Engineer: The surface this antibody Fv covers on its target, an Asgard group cupin, is mostly loop, mixing charged and hydrophobic side chains.

The target is: MYVVNYHERDAIEVDMAGAKGATVRWLVAKRTGALNFAMRLFEIAPGGIIPLHAHEEEHEIFVLNGKVKLIGDVEGYAKKDDIVFVPPNVQHGYDNTEGSEIFRFICVIPLLDKE

The starting Fv is: VH: EVQLVESGGGLVQPGGSLRLSCAASGFNVGVYQMNWVRQAPGKGLEWVGEIRNRLKGGTTHYAESVKGRFTISRDDSKNSLYLQMNSLKTEDTAVYYCARKVPQGWEDYYYGGGGGPWGQGTTVTVSS VL: DIVMTQTPLSLSVTPGQPASISCKSSQSLLKEKVYNLLNWVLQKPGQSPQRLIYEASFRDSGVPDRFSGSGSGTDFTLKISRVEAEDVGVYYCMQYYSLPTFGQGTKLEIK

Predicted structure:
């Protein structure tokens, strides 16, 4: 068992075509002792965007700060204290291009361990 | 697919200069720390220097043997890394490789966690 | 600088037999209690280096499972459970806890 402040995990830019002002921190993952789930922290700066994309992993999301326009099959916004569920292979994105605050959320994904 | 291709090597006299290039494809070069590594003929691998990712300010660090003579830079618009080598010495003769480093704690299986492929290398020969 | 010491420097192995390479660092490579910042790199004859193992124990994509890394802190081991002809080359350990340094290399040959 360990306790670390999330700032001890390096932030890295989201490496995706069309993404701007977005970073990810891998808070807990296989390389830090997790077997079944990874927990990631995303931040999207004002003016930033994570464009439409899809992944095999389902996403369980809790919004910590800000308000973002959703991209994908669901129109509308996600804001602080909202939860967002993204089923496997569903296209989704987050548009903070007109936002005034950092959009910050925790994202939990399964570790689909295929060697 | 992640690839790195080095170019710009050649024959140069002591005191001369060369600029090596490393073209990246399959990833954004500014997102990661990038390294230069060299191998003198018949010798082992030697780290030359690094350029940190954009979030860490793109700062550079060098091995003592090249400090003050070599400069690493990155051009995000060309997705390329460069090594400017000045005041070359015969002991700088080597094959030069570029390599990517991924931050620790990354779980992205496809990126391998700690780095990507090495390039094929480009040969620098410093002799009179 | 962190000094990396490999043993043995040369290894001659019958095909199908195991091989083991040791790497010792002059100081601990364990960061944040969980990360051992050590890679294993293979350079096959006439080829550029390729990473085999990252963070001491994680195989890179496409690396056969007969390769395994272990150890923590200052002592690390690369094992090949059954050596094949394609495994010949020079194996380097490399630390990235600070400014990177390599071990001297271990030449693996088939006898």
């Amino acid at each position: 068992m360990y306790v670390v402040n999330y700032h001890e995990r390096d932030a890295i830019e989201v490496d995706m075509a069309g993404a701007k002002g977005a970073t990810v921190r891998w808070l807990v993952a296989k390389r830090t002792g997790a077997l079944n789930f990874a927990m990631r922290l995303f931040e999207i700066a004002p003016g930033g965007i994570i464009p439409l994309h899809a992944h095999e992993e389902e996403h369980e999301i809790f919004v910590l700060n800000g308000k973002v326009k959703l991209i994908g099959d669901v129109e509308g916004y996600a804001k602080k204290d909202d939860i967002v569920f993204v089923p496997p292979n569903v296209q989704h994105g987050y548009d903070n291009t007109e936002g005034s605050e950092i959009f910050r959320f925790i994202c939990v994904i399964p570790l689909l361990d295929k060697e | 697919e992640v690839q790195l291709v080095e170019s710009g090597g050649g024959l140069v006299q002591p005191g001369g200069s060369l600029r090596l290039s490393c073209a990246a494809s399959g990833f954004n070069v500014g997102v990661y720390q990038m390294n230069w590594v060299r191998q003198a003929p018949g010798k082992g691998l030697e780290w030359v220097g690094e350029i940190r990712n954009r979030l860490k300010g793109g700062t550079t660090h060098y091995a003592e043997s090249v400090k003050g003579r070599f400069t690493i830079s990155r051009d995000d618009s060309k997705n390329s890394l460069y090594l400017q080598m000045n005041s070359l010495k015969t002991e700088d003769t080597a094959v030069y490789y570029c390599a990517r480093k991924v931050p620790q704690g990354w779980e992205d299986y496809y990126y391998g966690g700690g780095g990507g492929p090495w390039g094929q290398g480009t040969t620098v020969t410093v002799s009179s | 600088d962190i000094v990396m010491t490999q043993t043995p420097l040369s290894l001659s192995v019958t095909p199908g037999q195991p091989a083991s390479i040791s790497c010792k660092s002059s100081q601990s490579l364990l960061k944040e209690k969980v990360y051992n910042l050590l890679n294993w790199v293979l350079q096959k004859p006439g080829q550029s280096p390729q990473r085999l193992i990252y963070e001491a124990s994680f195989r890179d994509s496409g690396v056969p499972d007969r390769f395994s890394g272990s150890g923590s802190g200052t002592d690390f081991t690369l094992k090949i459970s059954r050596v094949e002809a394609e495994d010949v080359g020079v194996y380097y350990c490399m630390q990235y806890y600070s400014l990177p340094t390599f071990g001297q290399g271990t030449k693996l040959e088939i006898k």

Analyst: The structures and binding outcomes are all predictions, with no measurements behind them. Numbering runs sequentially along each chain. HC and LC mark the binder's heavy and light chains, and unprefixed residues belong to the target. Each mutant is compared with the template, the best design so far.

Engineer: After HC G105Y and LC E55W, does the Fv bind more or less avidly?

Analyst: Less avidly, the prediction suggests. HC G105 grazes W26 and R31, while LC E55 forms a salt bridge with R31. The mutant has no reliable pose, but crowding or the lost charge could be responsible.

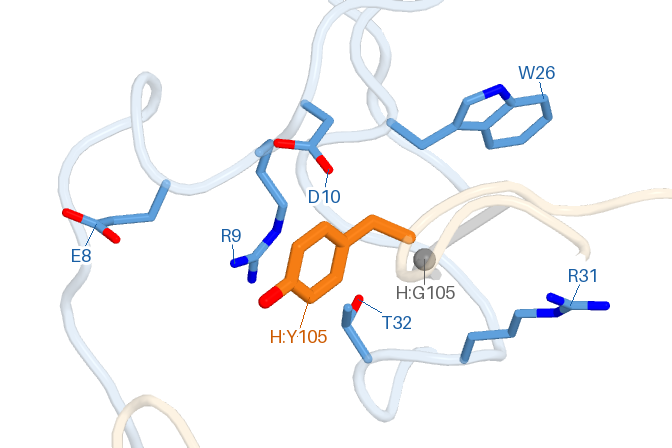
HC G105Y near W26 and R31, with the old side chain gray, the new orange and target residues blue. These views use one predicted model apiece and draw its polar contacts as dashes; a bond that most other predictions lack is treated as absent in the text.

Engineer: How does HC E107Y look for binding?

Analyst: Poor; predicted binding deteriorates. The glutamate lies against W26 and A29 and hydrogen bonds to the backbone of K30 and R31. Tyrosine's placement is uncertain, but it probably cannot reproduce those bonds.

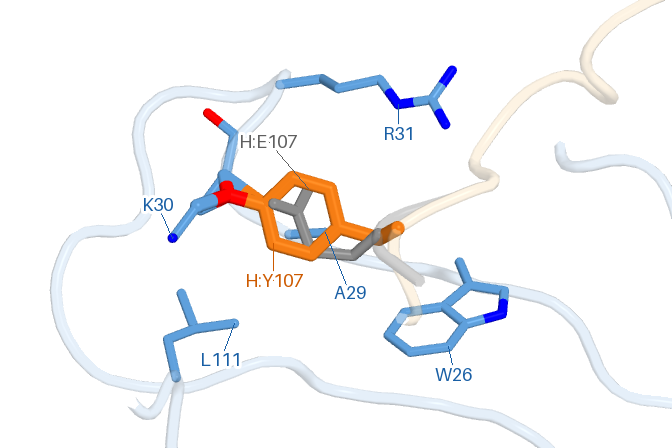
HC E107Y beside W26, A29, K30 and R31.

Engineer: With HC K56R and LC R59K, would you call it a stronger or weaker binder?

Analyst: Weaker, as modelled. HC K56 pairs with D10, and LC R59 has no lasting target contact. Both replacements preserve charge, and without a dependable pose the loss is unexplained.

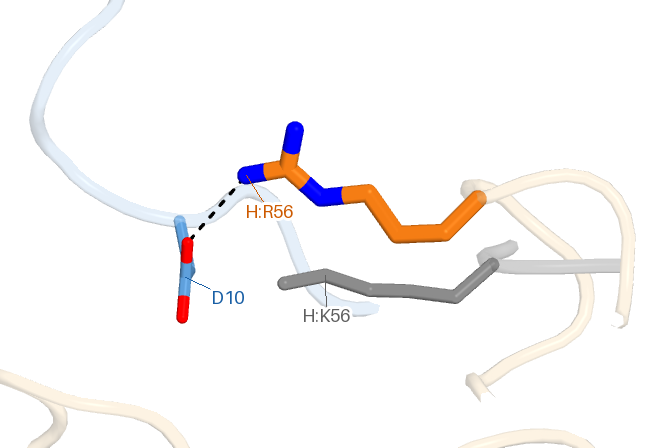
HC K56R beside D10.

Engineer: Would HC F27W with HC K56Y compromise the hold on the target?

Analyst: Yes, severely, in the prediction. HC F27 only brushes D15, whereas tyrosine at HC 56 cannot keep the salt bridge to D10. That may contribute, though neither new ring can be placed reliably.

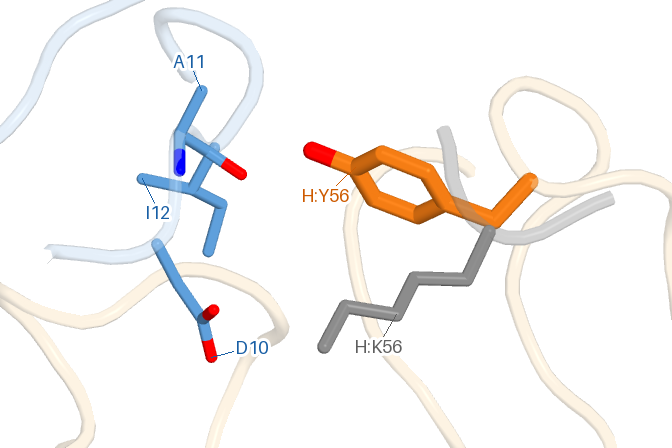
HC K56Y laid onto the template's pose, near D10, A11 and I12.

Engineer: Is binding more or less avid after HC N28H and HC G105V?

Analyst: Far less avid, by prediction. HC N28 skims D15, and HC G105 skims W26 and R31. The new contacts are unresolved. The loop may need glycine's small size or flexibility, but both replacements of it come with a second change.

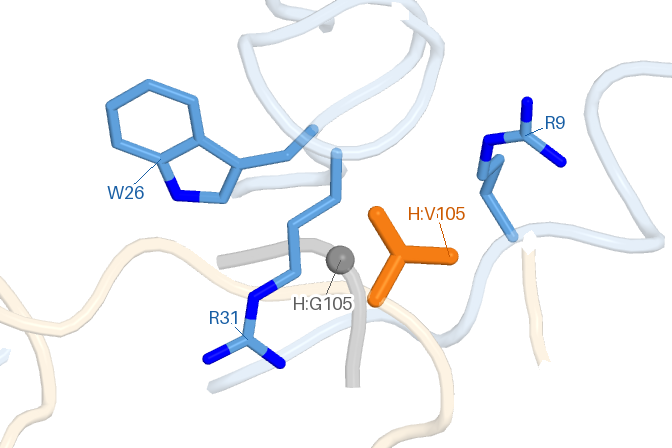
HC G105V near R9, W26 and R31.

Engineer: How do LC E55R and LC R59F look?

Analyst: Very poor; computed binding drops sharply, leaving no trustworthy pose. LC R59 has no steady target partner to lose, but reversing the charge at LC 55 plausibly turns attraction to R31 into repulsion.

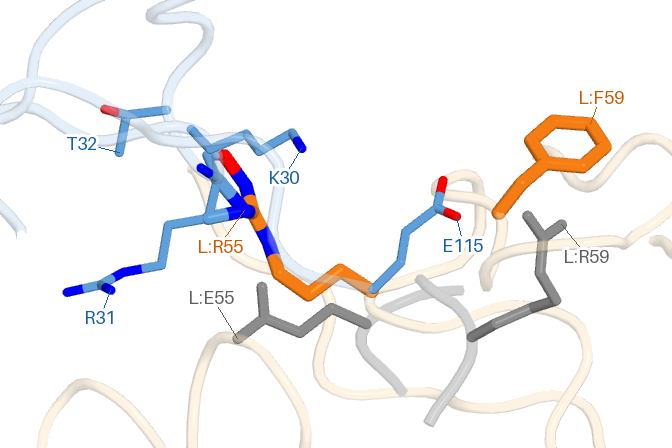
LC E55R and LC R59F with K30, R31 and T32.

Engineer: Stronger or weaker with HC V31I and HC W106E?

Analyst: Neither; predicted binding is comparable, so the template stays. The pose shifts, and HC 31 goes from touching I12 and E13 to E13 and D15. HC 106 trades I12 and its backbone bond to R31 for W26, A29 and K30, including a hydrogen bond to the K30 backbone. HC E107 loses A29, so gains and losses may cancel.

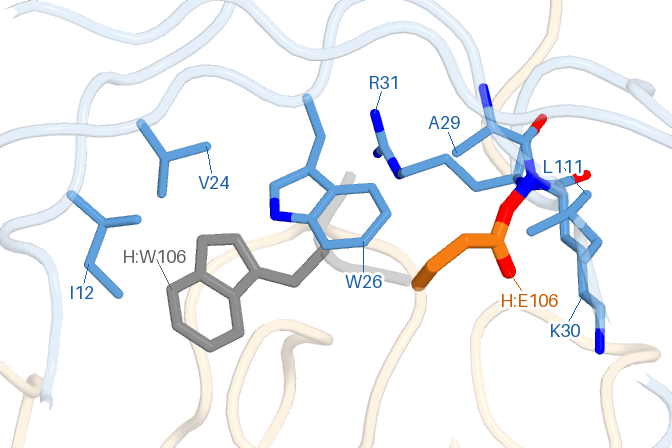
HC W106E among I12, W26, A29, K30 and R31.

Engineer: Would HC Y32Q with HC L55D compromise the hold?

Analyst: Yes, it is expected to loosen greatly. Both original residues rest on I12, and HC L55 also meets A11, E13 and T23. No clear pose emerges, but polar replacements probably suit I12 badly, and aspartate could repel E13.

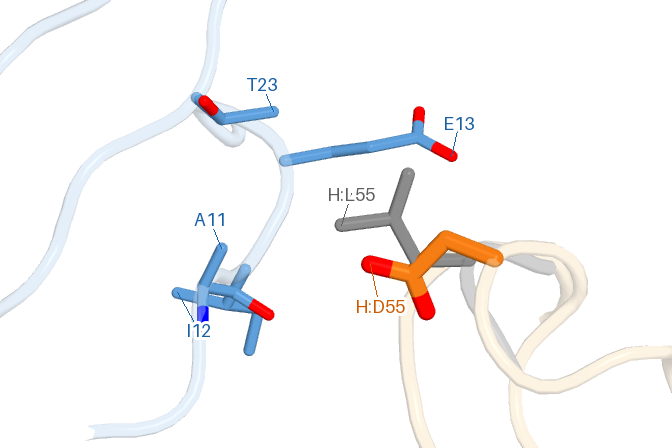
HC L55D laid onto the template's pose, near A11, I12, E13 and T23.

Engineer: After HC G113D, does it bind more or less avidly?

Analyst: Apparently neither; modelled binding looks unchanged. Neither glycine nor aspartate steadily touches the target here, and the starting design remains the template.

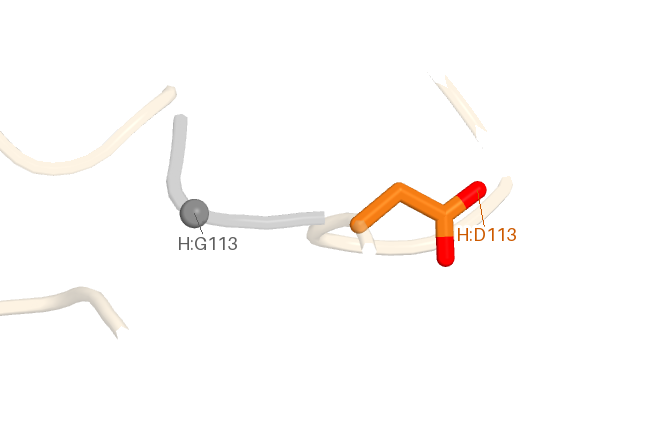
HC G113D, with the old binder laid onto the new pose and no target residue close enough to draw.

Engineer: How do HC W106M and LC Y35F look?

Analyst: Promising: predicted binding improves, and this becomes the template. Methionine keeps the I12 contact and the backbone bond to R31 while adding W26. LC F35 keeps T32 and adds R9. Elsewhere, HC E107 reaches L111, and HC Y110 meets I109 and hydrogen bonds to R40. Flexible methionine may let the loop settle closer, though the credit belongs to the pair.

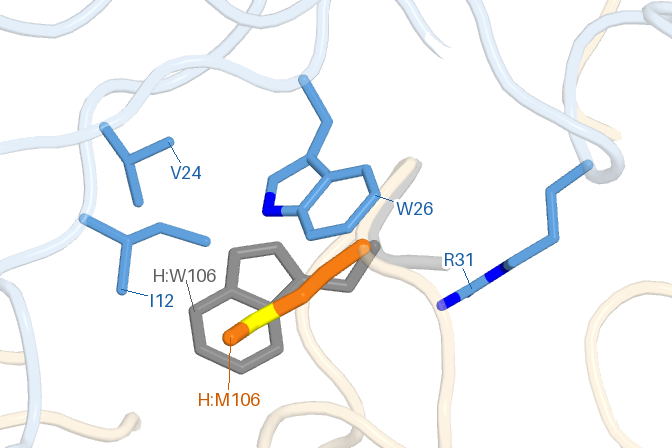
HC W106M beside I12, W26 and R31.

Engineer: Would HC E107H make a stronger or weaker binder?

Analyst: Weaker, as computed. Histidine retains W26 and L111 but loses A29, K30 and the hydrogen bond to the K30 backbone. A new contact between HC Y109 and E57 apparently cannot compensate.

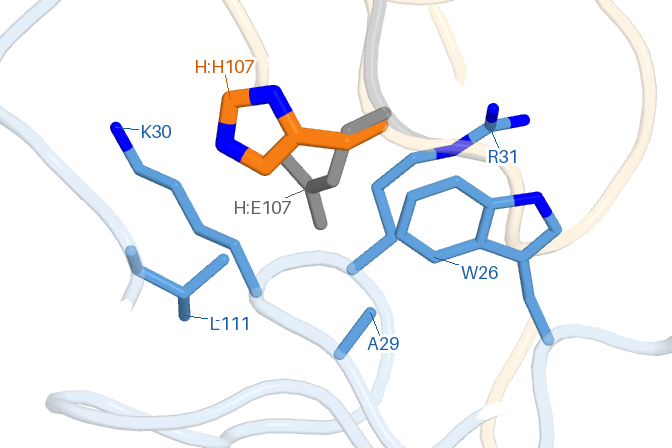
HC E107H near W26, A29, K30 and L111.

Engineer: Would LC P100T compromise the hold?

Analyst: Unlikely; the hold is predicted to tighten, and threonine joins the template. Neither residue steadily contacts the target, and HC Y110 loses its bond to R40, so the contacts don't explain the gain.

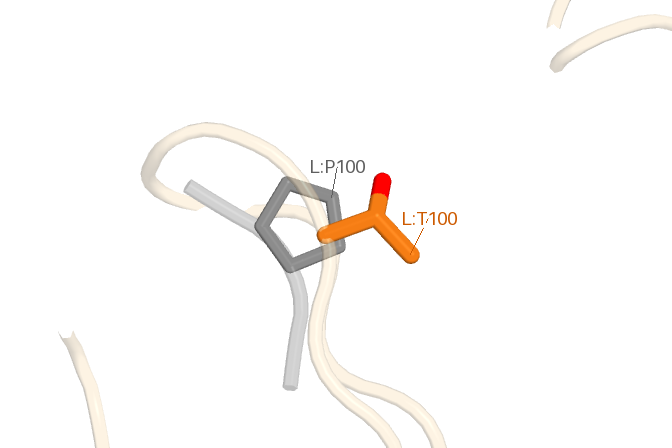
LC P100T, with no target residue close enough to draw.

Engineer: More or less avid after HC Y109W and LC F58W?

Analyst: Apparently neither in the model, so the template stays. HC 109 adds W26, E57 and I109 to its K114 contact, and tryptophan at LC 58 lies against K30 as well as R31. Touching more residues need not improve a design.

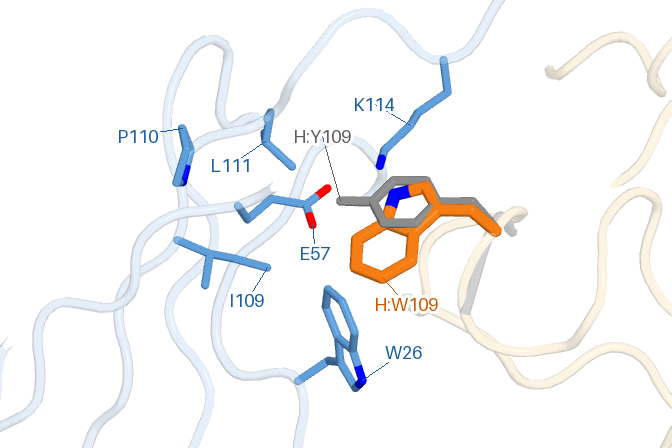
HC Y109W among W26, E57, I109 and K114.

Engineer: How does HC L55F look?

Analyst: Very poor; predicted binding falls steeply. Leucine fits against A11, I12, E13 and T23, while the phenylalanine mutant finds no convincing pose. Taken with the aspartate mutant, this suggests that shape matters here along with hydrophobicity.

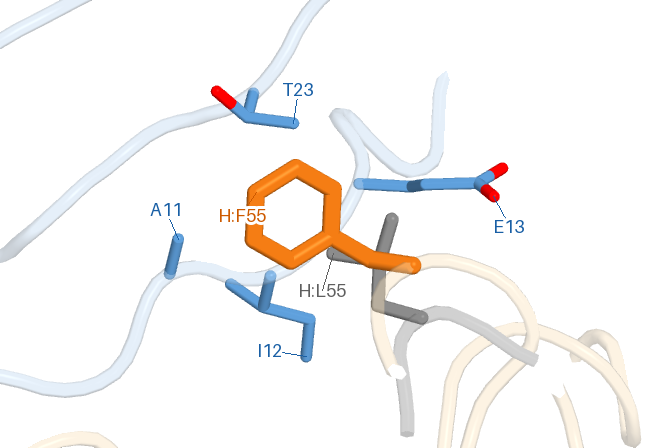
HC L55F beside A11, I12, E13 and T23.

Engineer: Stronger or weaker with HC F27H and HC E107V?

Analyst: Weaker, by prediction. HC 27 grazes D15 either way. Valine at HC 107 only brushes its neighbours and cannot supply glutamate's hydrogen bond to the K30 backbone, a likely cause. HC Y32 also loses D15 and HC M106 loses W26, although HC Y109, HC Y110 and HC Y111 gain E57, H55 and W26, respectively.

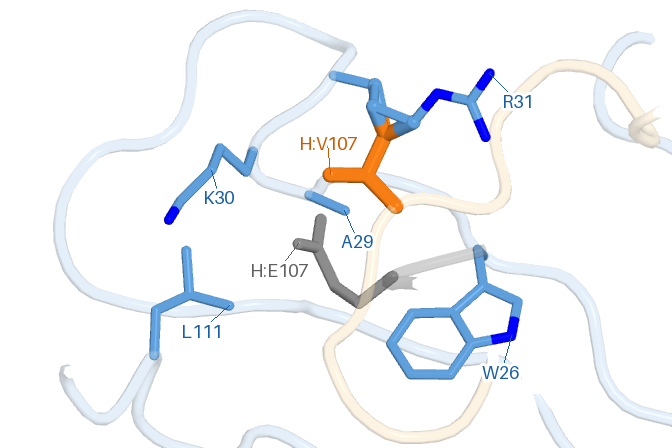
HC E107V near W26, A29, K30 and R31.

Engineer: Would HC Q104E with LC E55D compromise the hold?

Analyst: Unlikely; the modelled hold tightens, and both enter the template. The shorter LC D55 keeps the salt bridge to R31 without pressing against it. LC Y96 gains a hydrogen bond to R31, and HC Y110 reaches E57. HC 104, which previously skims D10 and R31, now puts a negative charge near acidic D10. A better arrangement around R31 may outweigh that, but the two effects cannot be separated.

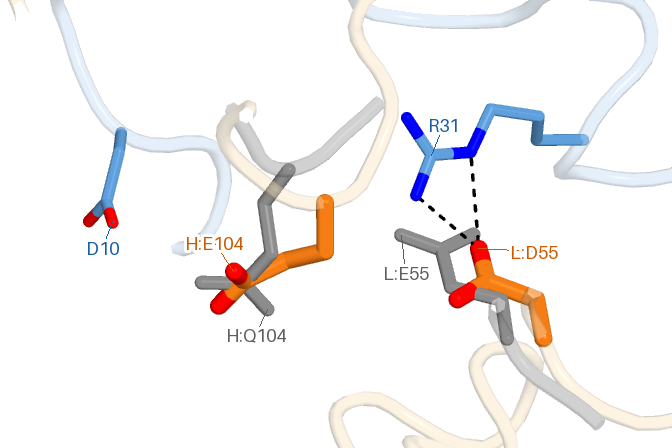
LC E55D and HC Q104E with D10 and R31.

Engineer: After HC R54K and LC F58Y, does it bind more or less avidly?

Analyst: Less avidly, the prediction says. Lysine at HC 54 barely reaches E13, losing arginine's salt bridge. Tyrosine at LC 58 keeps K30 and R31 and adds a hydrogen bond to the K30 backbone, so the lost bridge is the likelier cause.

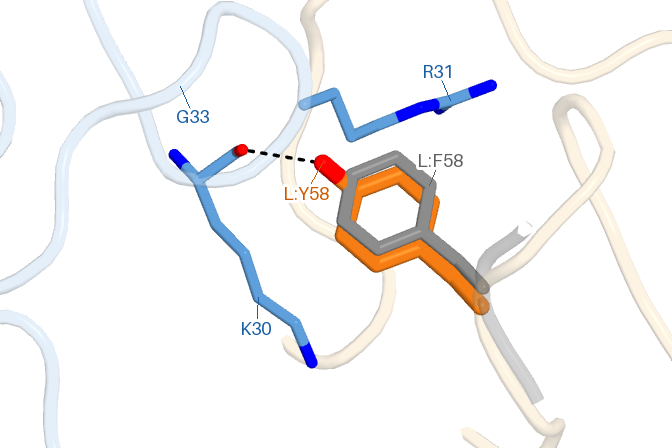
LC F58Y beside K30, R31 and G33.

Engineer: Which design comes out best overall?

Analyst: The template carrying HC Q104E, HC W106M, LC Y35F, LC E55D and LC P100T. Its predicted binding is far better than the start's, with moderate confidence in the modelled interface.

Its sequence is: VH: EVQLVESGGGLVQPGGSLRLSCAASGFNVGVYQMNWVRQAPGKGLEWVGEIRNRLKGGTTHYAESVKGRFTISRDDSKNSLYLQMNSLKTEDTAVYYCARKVPEGMEDYYYGGGGGPWGQGTTVTVSS VL: DIVMTQTPLSLSVTPGQPASISCKSSQSLLKEKVFNLLNWVLQKPGQSPQRLIYDASFRDSGVPDRFSGSGSGTDFTLKISRVEAEDVGVYYCMQYYSLTTFGQGTKLEIK

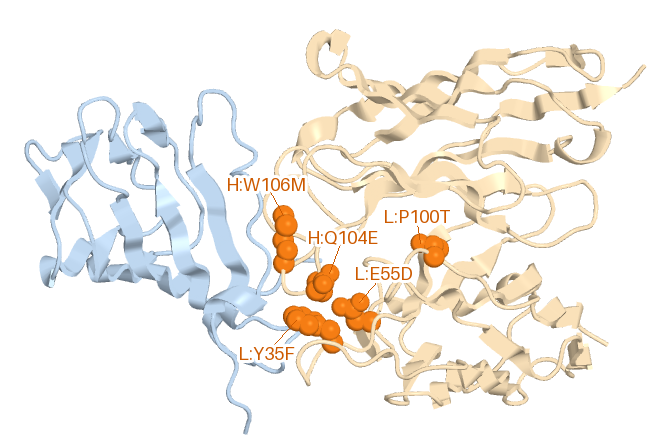
The final complex, with the target pale blue, the binder pale orange and side chains that differ from the start as orange spheres.

Engineer: What does this target want from a binder?

Analyst: The predictions favor hydrophobic cover for I12 and W26, ringed by complementary charges. The clearest preferences, backed by single replacements, are leucine at HC 55 against I12 and E13, and glutamate at HC 107 bonding to the backbone of K30 and R31. Threonine at LC 100 also helps, for no evident reason.

Paired replacements suggest an acid at LC 55 for R31, arginine at HC 54 for E13, lysine at HC 56 for D10, and tyrosine at HC 32 over I12. HC M106, spanning I12 and W26, is favored together with LC F35, as is LC D55 with HC E104.

The predictions argue against aspartate or phenylalanine at HC 55, giving up the carboxylate at HC 107 or LC 55, and, less certainly, enlarging HC G105. Even swapping lysine and arginine deserves caution at these salt bridges.